Engineer: The target is enamine deaminase RidA: MSDREIIVPPTMELIMDRAGYAPAVRVGNTLYCSGQVGRTRDMEVILNPEAQFIACWENLRTVLAEAGCTFDDIVDMTTYHVSMSEHMPVFRDVKNRLFPRGQCAWTCIGVAELAHPGLLLEIKCIAVIRQP

The starting minibinder is: NEELREEARFALMEAQALASELQEEGDKLPEADRKLALQQLKQYAKRANDARDAAGDTDESTVFRFADYGLEGQ

The two are predicted to dock like this:
Amino acid sequence: MSDREIIVPPTMELIMDRAGYAPAVRVGNTLYCSGQVGRTRDMEVILNPEAQFIACWENLRTVLAEAGCTFDDIVDMTTYHVSMSEHMPVFRDVKNRLFPRGQCAWTCIGVAELAHPGLLLEIKCIAVIRQP
Amino acid sequence: NEELREEARFALMEAQALASELQEEGDKLPEADRKLALQQLKQYAKRANDARDAAGDTDESTVFRFADYGLEGQ
């Protein structure tokens, strides 16, 4: 993997060092983003679903922006939902506000739990860095 | 300025979501959950207002105000 570049926003440097994963890895023009969840910069889970989902999208935006990407550069997205039937309306509302023109390959799946208590959403994506 | 504007936008949305919960359901939350939400609200409110000021935004409608949610003094 001679072309691999670790992408880490300044606000995530300590998290990467402690958790042992990269926020994203770039290979050529393809950006492989780690799953993002709705946590504060201090790694606190946000319990309110709407606020948690906004934070999840903000965290993803932060990683994408570090590589010069926006949500429009996402080509493939997987969303993992705890209690999906209950929270999908709020998730959909937040997504439509933040990613209204988002057309990418999308898998939406319900899971029993995520890595930490209180997490309801994780978003993993692949983006392509476009040249001007 | 674009990064500051995006910071302000997301932080404001966060603050508004947390404040709305506290206004509408705050007395029904467990005490620990209410305190955590209030702590997080204070952090996002500060981030939102600081980022908008740093971006030079003079639109008063984008300022987060605790009073708009009946939370002033908490």

Analyst: Every structure, gain, loss and neutral effect here is a computational estimate, not a measurement.

Engineer: The first round substitutes Q to G at position 43, in the binder's second helix. How does that change predicted binding?

Analyst: It erodes it sharply. Q43 only grazes target D42 and E44, yet with glycine no reliable bound pose emerges. Such light contacts don't explain the loss, though glycine may destabilize the helix.

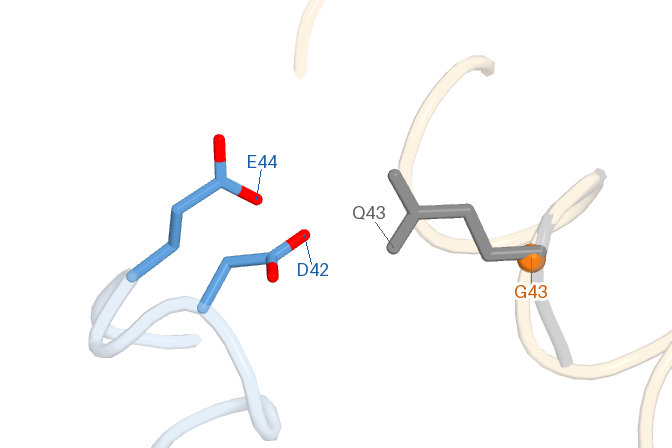
Q to G at position 43, overlaid on the earlier pose, with the old side chain gray, the new residue orange and target D42 and E44 blue. Throughout, dashed lines are the polar contacts of just the one model drawn; only those that persist from model to model count as bonds in the text.

Engineer: Would Q to F at position 40, in the same helix, mature predicted affinity?

Analyst: No, it falls steeply. Q40 rests against target T40 and I46 and hydrogen-bonds to the backbone of V45. Phenylalanine cannot make that bond, which may be why the variant has no convincing placement.

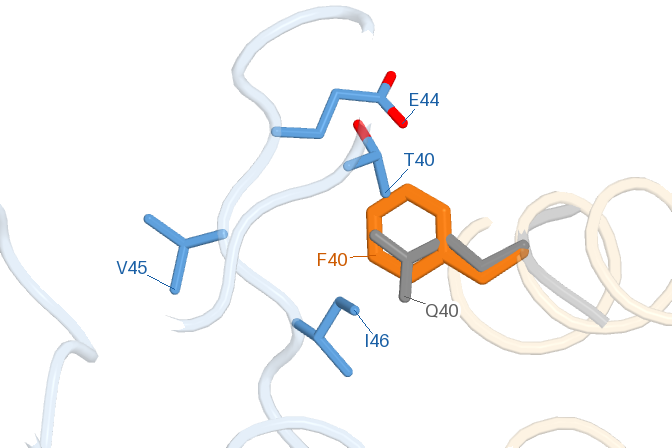
Q to F at position 40, overlaid on the earlier pose beside target T40, V45 and I46.

Engineer: What does E to A at position 7, in the first helix, do to computed affinity?

Analyst: It reduces it greatly. E7 forms a salt bridge with target R41, and with alanine the docking becomes uncertain. The charge pair probably helps position the binder.

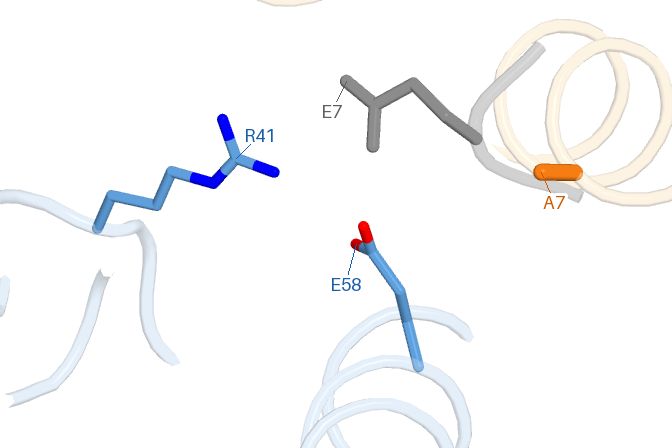
E to A at position 7, overlaid on the earlier pose near target R41 and E58.

Engineer: Does D to H at position 33, in the second helix, undermine the running best?

Analyst: No, it brings a large predicted gain and becomes the running best. Both side chains lie against target L47, while binder R9 loses its hydrogen bond to the backbone of target R97. The contacts show no clear cause, but a mostly neutral ring plausibly suits leucine better than a carboxylate does.

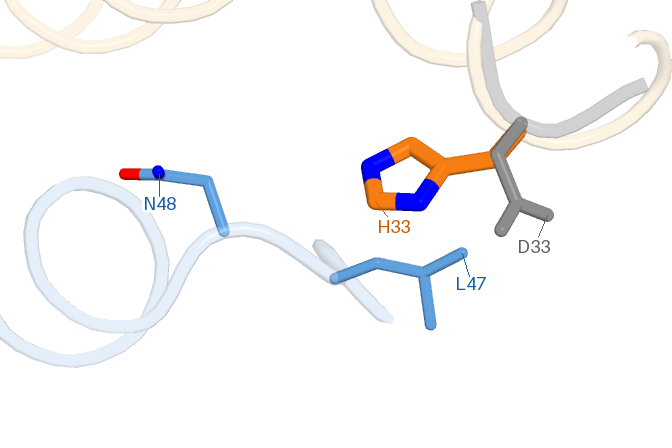
D to H at position 33, with target L47 and N48.

Engineer: With H33 carried forward, how does Q to R at position 39, in the second helix, change binding?

Analyst: It badly erodes predicted binding. Q39 just brushes target E44. Arginine could in principle pair with that acid, but this variant finds no dependable pose, and the contacts don't say why.

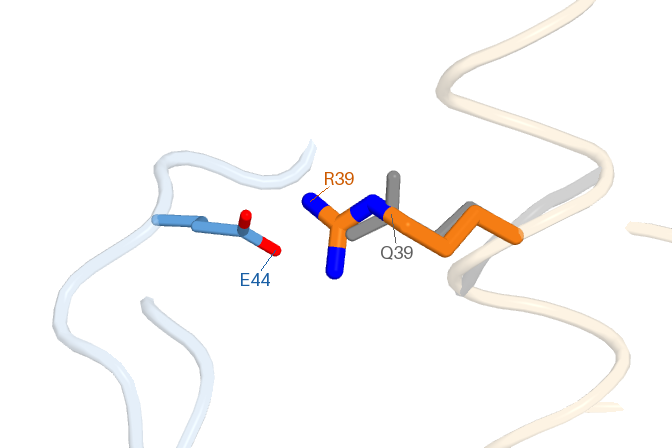
Q to R at position 39, overlaid on the earlier pose near target E44.

Engineer: Is R to Y at position 9, in the first helix, an affinity-maturing substitution?

Analyst: No, predicted affinity stays about flat, so R9 remains. Either side chain only skims target R97 and L98, suggesting that neither contributes much.

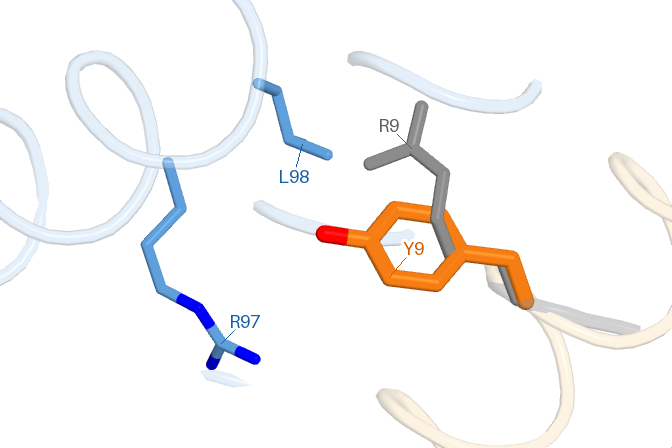
R to Y at position 9, with target R97 and L98.

Engineer: What happens to affinity with R to W at position 9, plus H to F at position 33 and R to D at position 47 in the second helix?

Analyst: It is predicted to drop heavily, with no trustworthy pose. In the running best, R9 hardly reaches the target, H33 meets target L47, and R47 bridges to target E58 despite sitting near target R41. Aspartate could repel E58, but no single substitution can be blamed.

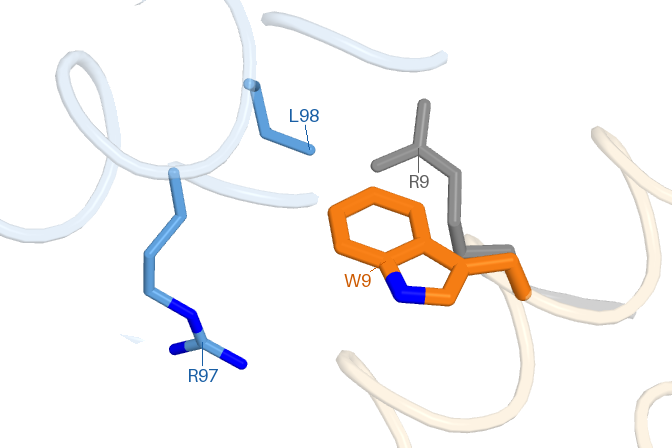
R to W at position 9, overlaid on the earlier pose near target R97 and L98.

Engineer: Does Q to K at position 43 undermine what the running best does well?

Analyst: Yes, severely, in the predictions. Q43 makes only glancing contact with target D42. Lysine offers that acid an opposite charge, yet the binder has no settled placement. Lysine also suits helices, so glycine's flexibility cannot explain both results here.

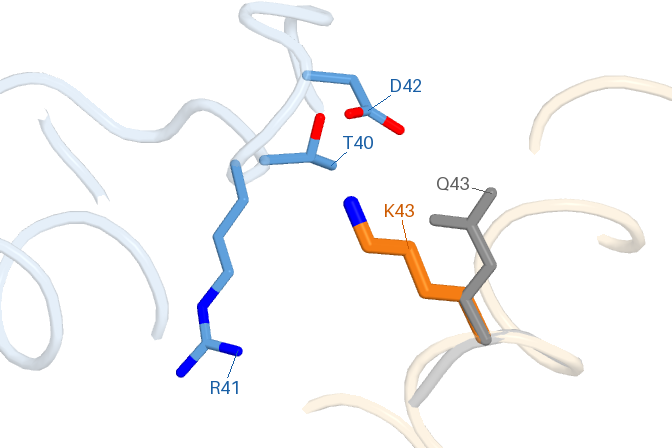
Q to K at position 43, overlaid on the earlier pose near target T40, R41 and D42.

Engineer: How does binding change with R to P at position 9 and E to V at position 21, both in the first helix, plus H to E at position 33?

Analyst: Modelled binding erodes greatly. P9 has no lasting target contact. V21 still touches target N48 but lacks E21's hydrogen bond to it, and E33 still meets target L47. Binder E14 is no longer close to the like charge of target E58. Helix strain from proline, the missing bond or an acid beside leucine could each contribute.

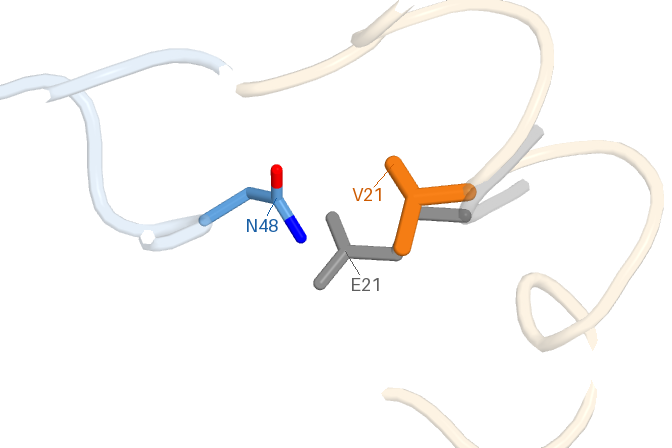
E to V at position 21, with target N48.

Engineer: Would E to Q at position 21, on its own, mature affinity?

Analyst: No, expected affinity falls a long way. E21 both touches and hydrogen-bonds to target N48, whereas the glutamine variant cannot be placed with confidence. The two are nearly the same size, so the carboxylate itself seems to matter.

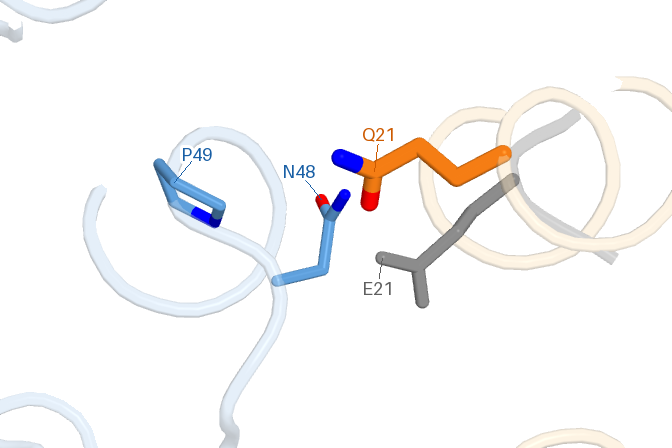
E to Q at position 21, overlaid on the earlier pose near target N48 and P49.

Engineer: What does A to N at position 17, in the first helix, do to predicted affinity?

Analyst: It reduces it sharply. A17 nestles against target E50 and A51, and asparagine leaves the pose unresolved. The space is probably too tight for a larger, polar group.

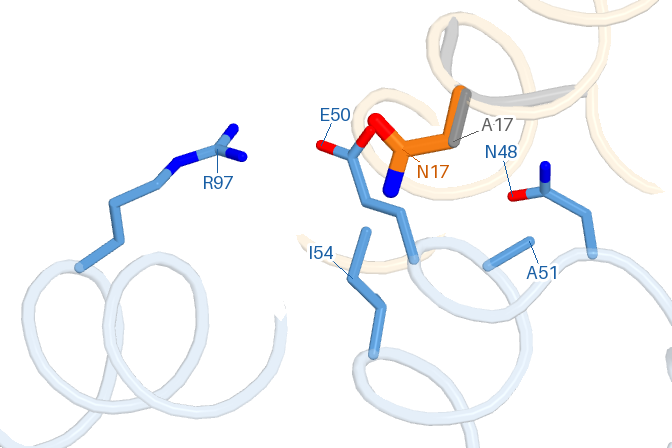
A to N at position 17, overlaid on the earlier pose near target E50, A51 and I54.

Engineer: Take A to L at position 17, E to R at position 21 and, in the second helix, L to K at position 36. Do they undermine the running best?

Analyst: Yes, the predicted loss is large, and no reliable complex emerges. The substitutions add bulk by target E50 and A51, reverse the charge facing target N48, and replace a hydrophobic partner of target L47 with a charged one. Any of these might be responsible.

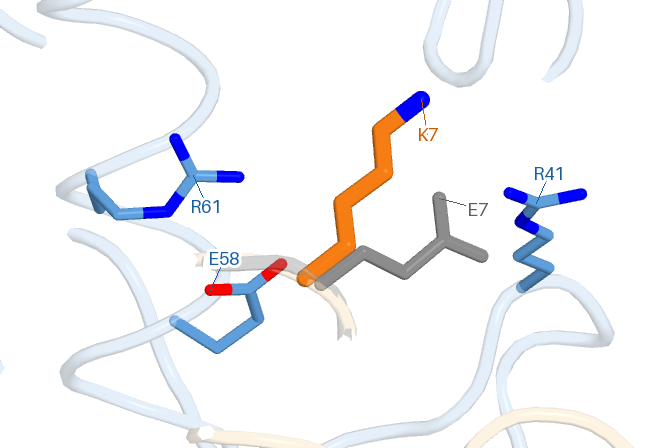
E to K at position 7 belongs to a separate round, with target R41, E58 and R61 drawn.

Engineer: In order, that separate round comes just before the triple substitution. How does E to K at position 7 compare with the same running best?

Analyst: Its predicted binding is far weaker. The bridge to target R41 disappears, and K7 merely grazes target E58 and R61. Binder R47 loses its bridge to target E58 and binder Q40 its contact with target T40, although binder R9 regains its bond to target R97. As with alanine, losing the acid appears costly. Neither this substitution nor the triple is kept.

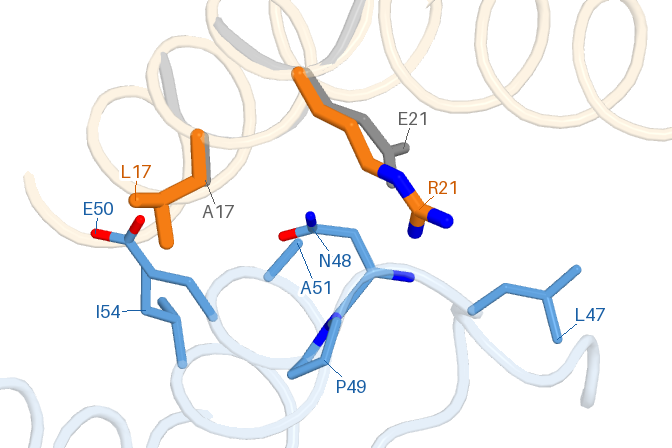
A to L at position 17 and E to R at position 21, overlaid on the earlier pose near target N48, E50 and A51.

Engineer: Would Q to L at position 43 count as affinity-maturing?

Analyst: No, computed affinity drops steeply. Glutamine's faint contact with target D42 gives way to an uncertain pose. Glycine, lysine and leucine all fare poorly here, for reasons the contacts don't reveal.

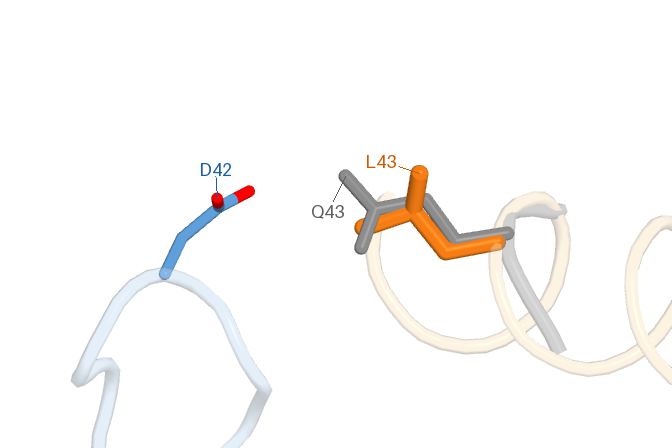
Q to L at position 43, overlaid on the earlier pose near target D42.

Engineer: What does S to R at position 20, in the first helix, do to affinity?

Analyst: It raises predicted affinity, and R20 joins the running best. Serine has no consistent target contact, while arginine reaches target E50 and forms a salt bridge. That apparently outweighs its nearness to positively charged target R97 and binder E14's lost contact with target A51.

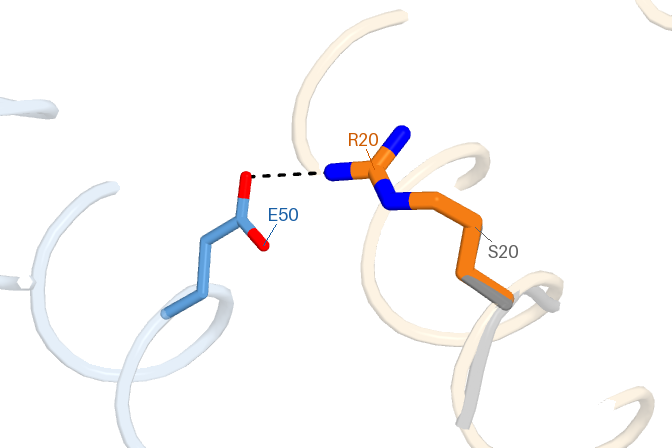
S to R at position 20, with target E50.

Engineer: Do R to A at position 20, E to F at position 21 and Q to I at position 43 undermine that design?

Analyst: Yes, predicted binding is weaker. A20 gives up the bridge to target E50, F21 touches target N48 without a hydrogen bond, and I43 has no stable contact. Binder L36 also loses target L47, and binder R47 its bridge to target E58, while binder E14 regains target A51 and avoids E58. The lost polar bonds may matter, but the effects cannot be separated.

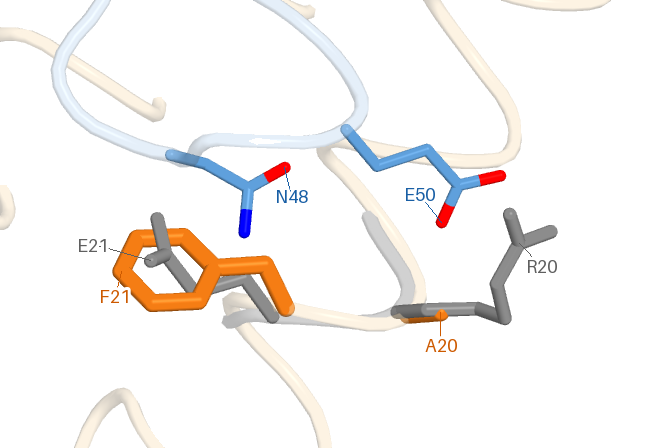
R to A at position 20 and E to F at position 21, with target N48 and E50.

Engineer: How does binding change with M to L at position 13 and E to T at position 14, in the first helix, plus Q to R at position 39?

Analyst: Together they boost predicted binding, and all three are carried forward. L13 keeps methionine's contact with target I54 but not with R97 or L98. T14 rests on target A51, giving up E14's contacts with target I54 and A55, including a backbone hydrogen bond, but removing an acid near target E58. R39 now bridges to target E44. Better charge matching is plausible, but R39 alone fares far worse on an earlier design, so its effect seems to depend on context.

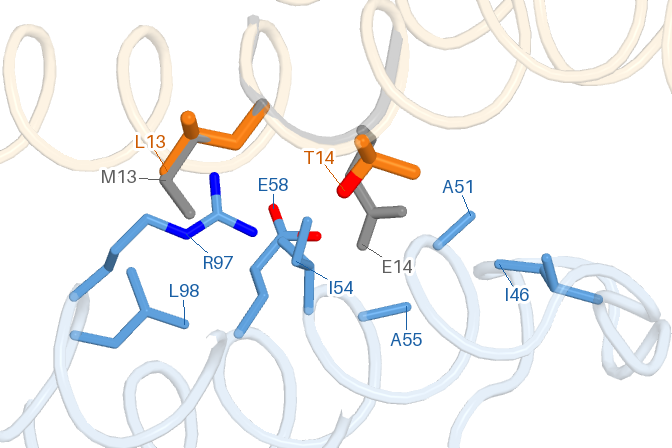
M to L at position 13 and E to T at position 14, with target A51, I54, A55 and E58.

Engineer: Would T to L at position 14 mature affinity?

Analyst: No, predicted affinity is about level, so T14 stays. Leucine reaches target I54 and A55 as well as A51, and binder Y44 gains target T40, but binder R47 loses its bridge to target E58. These changes may cancel out.

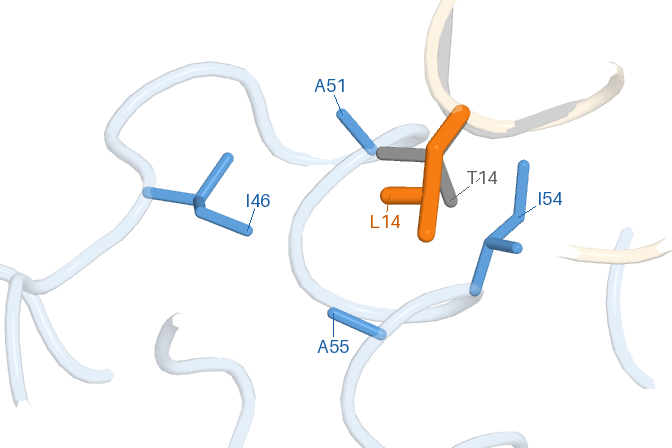
T to L at position 14, with target I46, A51, I54 and A55.

Engineer: Which design ranks highest overall?

Analyst: The one carrying L13, T14, R20, H33 and R39. It has a confidently modelled interface and is predicted to bind far better than the start: NEELREEARFALLTAQALARELQEEGDKLPEAHRKLALRQLKQYAKRANDARDAAGDTDESTVFRFADYGLEGQ

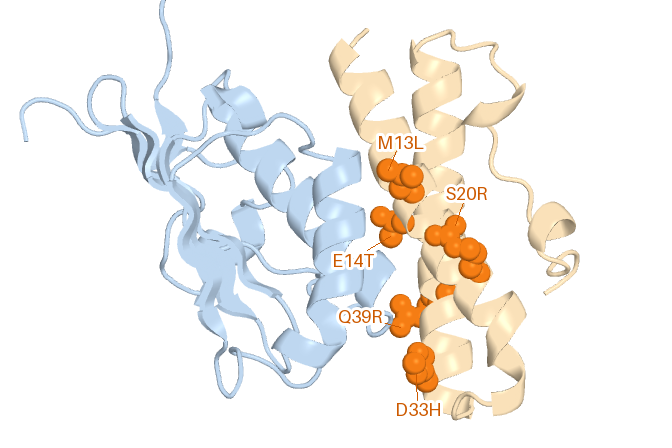
The final complex, with the target pale blue, the binder pale orange and side chains that differ from the start as orange spheres.

Engineer: What does this target want from a binder?

Analyst: The predictions favor close packing surrounded by matched polar groups. On the binder's first helix, aromatic F10 lies against target W57, E58, R61, F71 and L98, though no round varies it. Hydrophobic L13 meets target I54, while uncharged T14, small A17 and L18 cover target A51. The favored polar partners are glutamate at 7 for target R41, arginine at 20 for target E50 and glutamate at 21 for target N48.

On the second helix, they favor H33 and L36 against target L47, glutamine at 40 for the backbone of target V45, and glutamine at 43 despite its sparse contacts. Binder R47 pairs with target E58, and binder R39 with target E44, though R39 is favored only in the design that also has L13, T14 and R20. The predictions argue against removing the acids at 7 and 21, enlarging A17, putting an acid at 33, or replacing Q40 or Q43.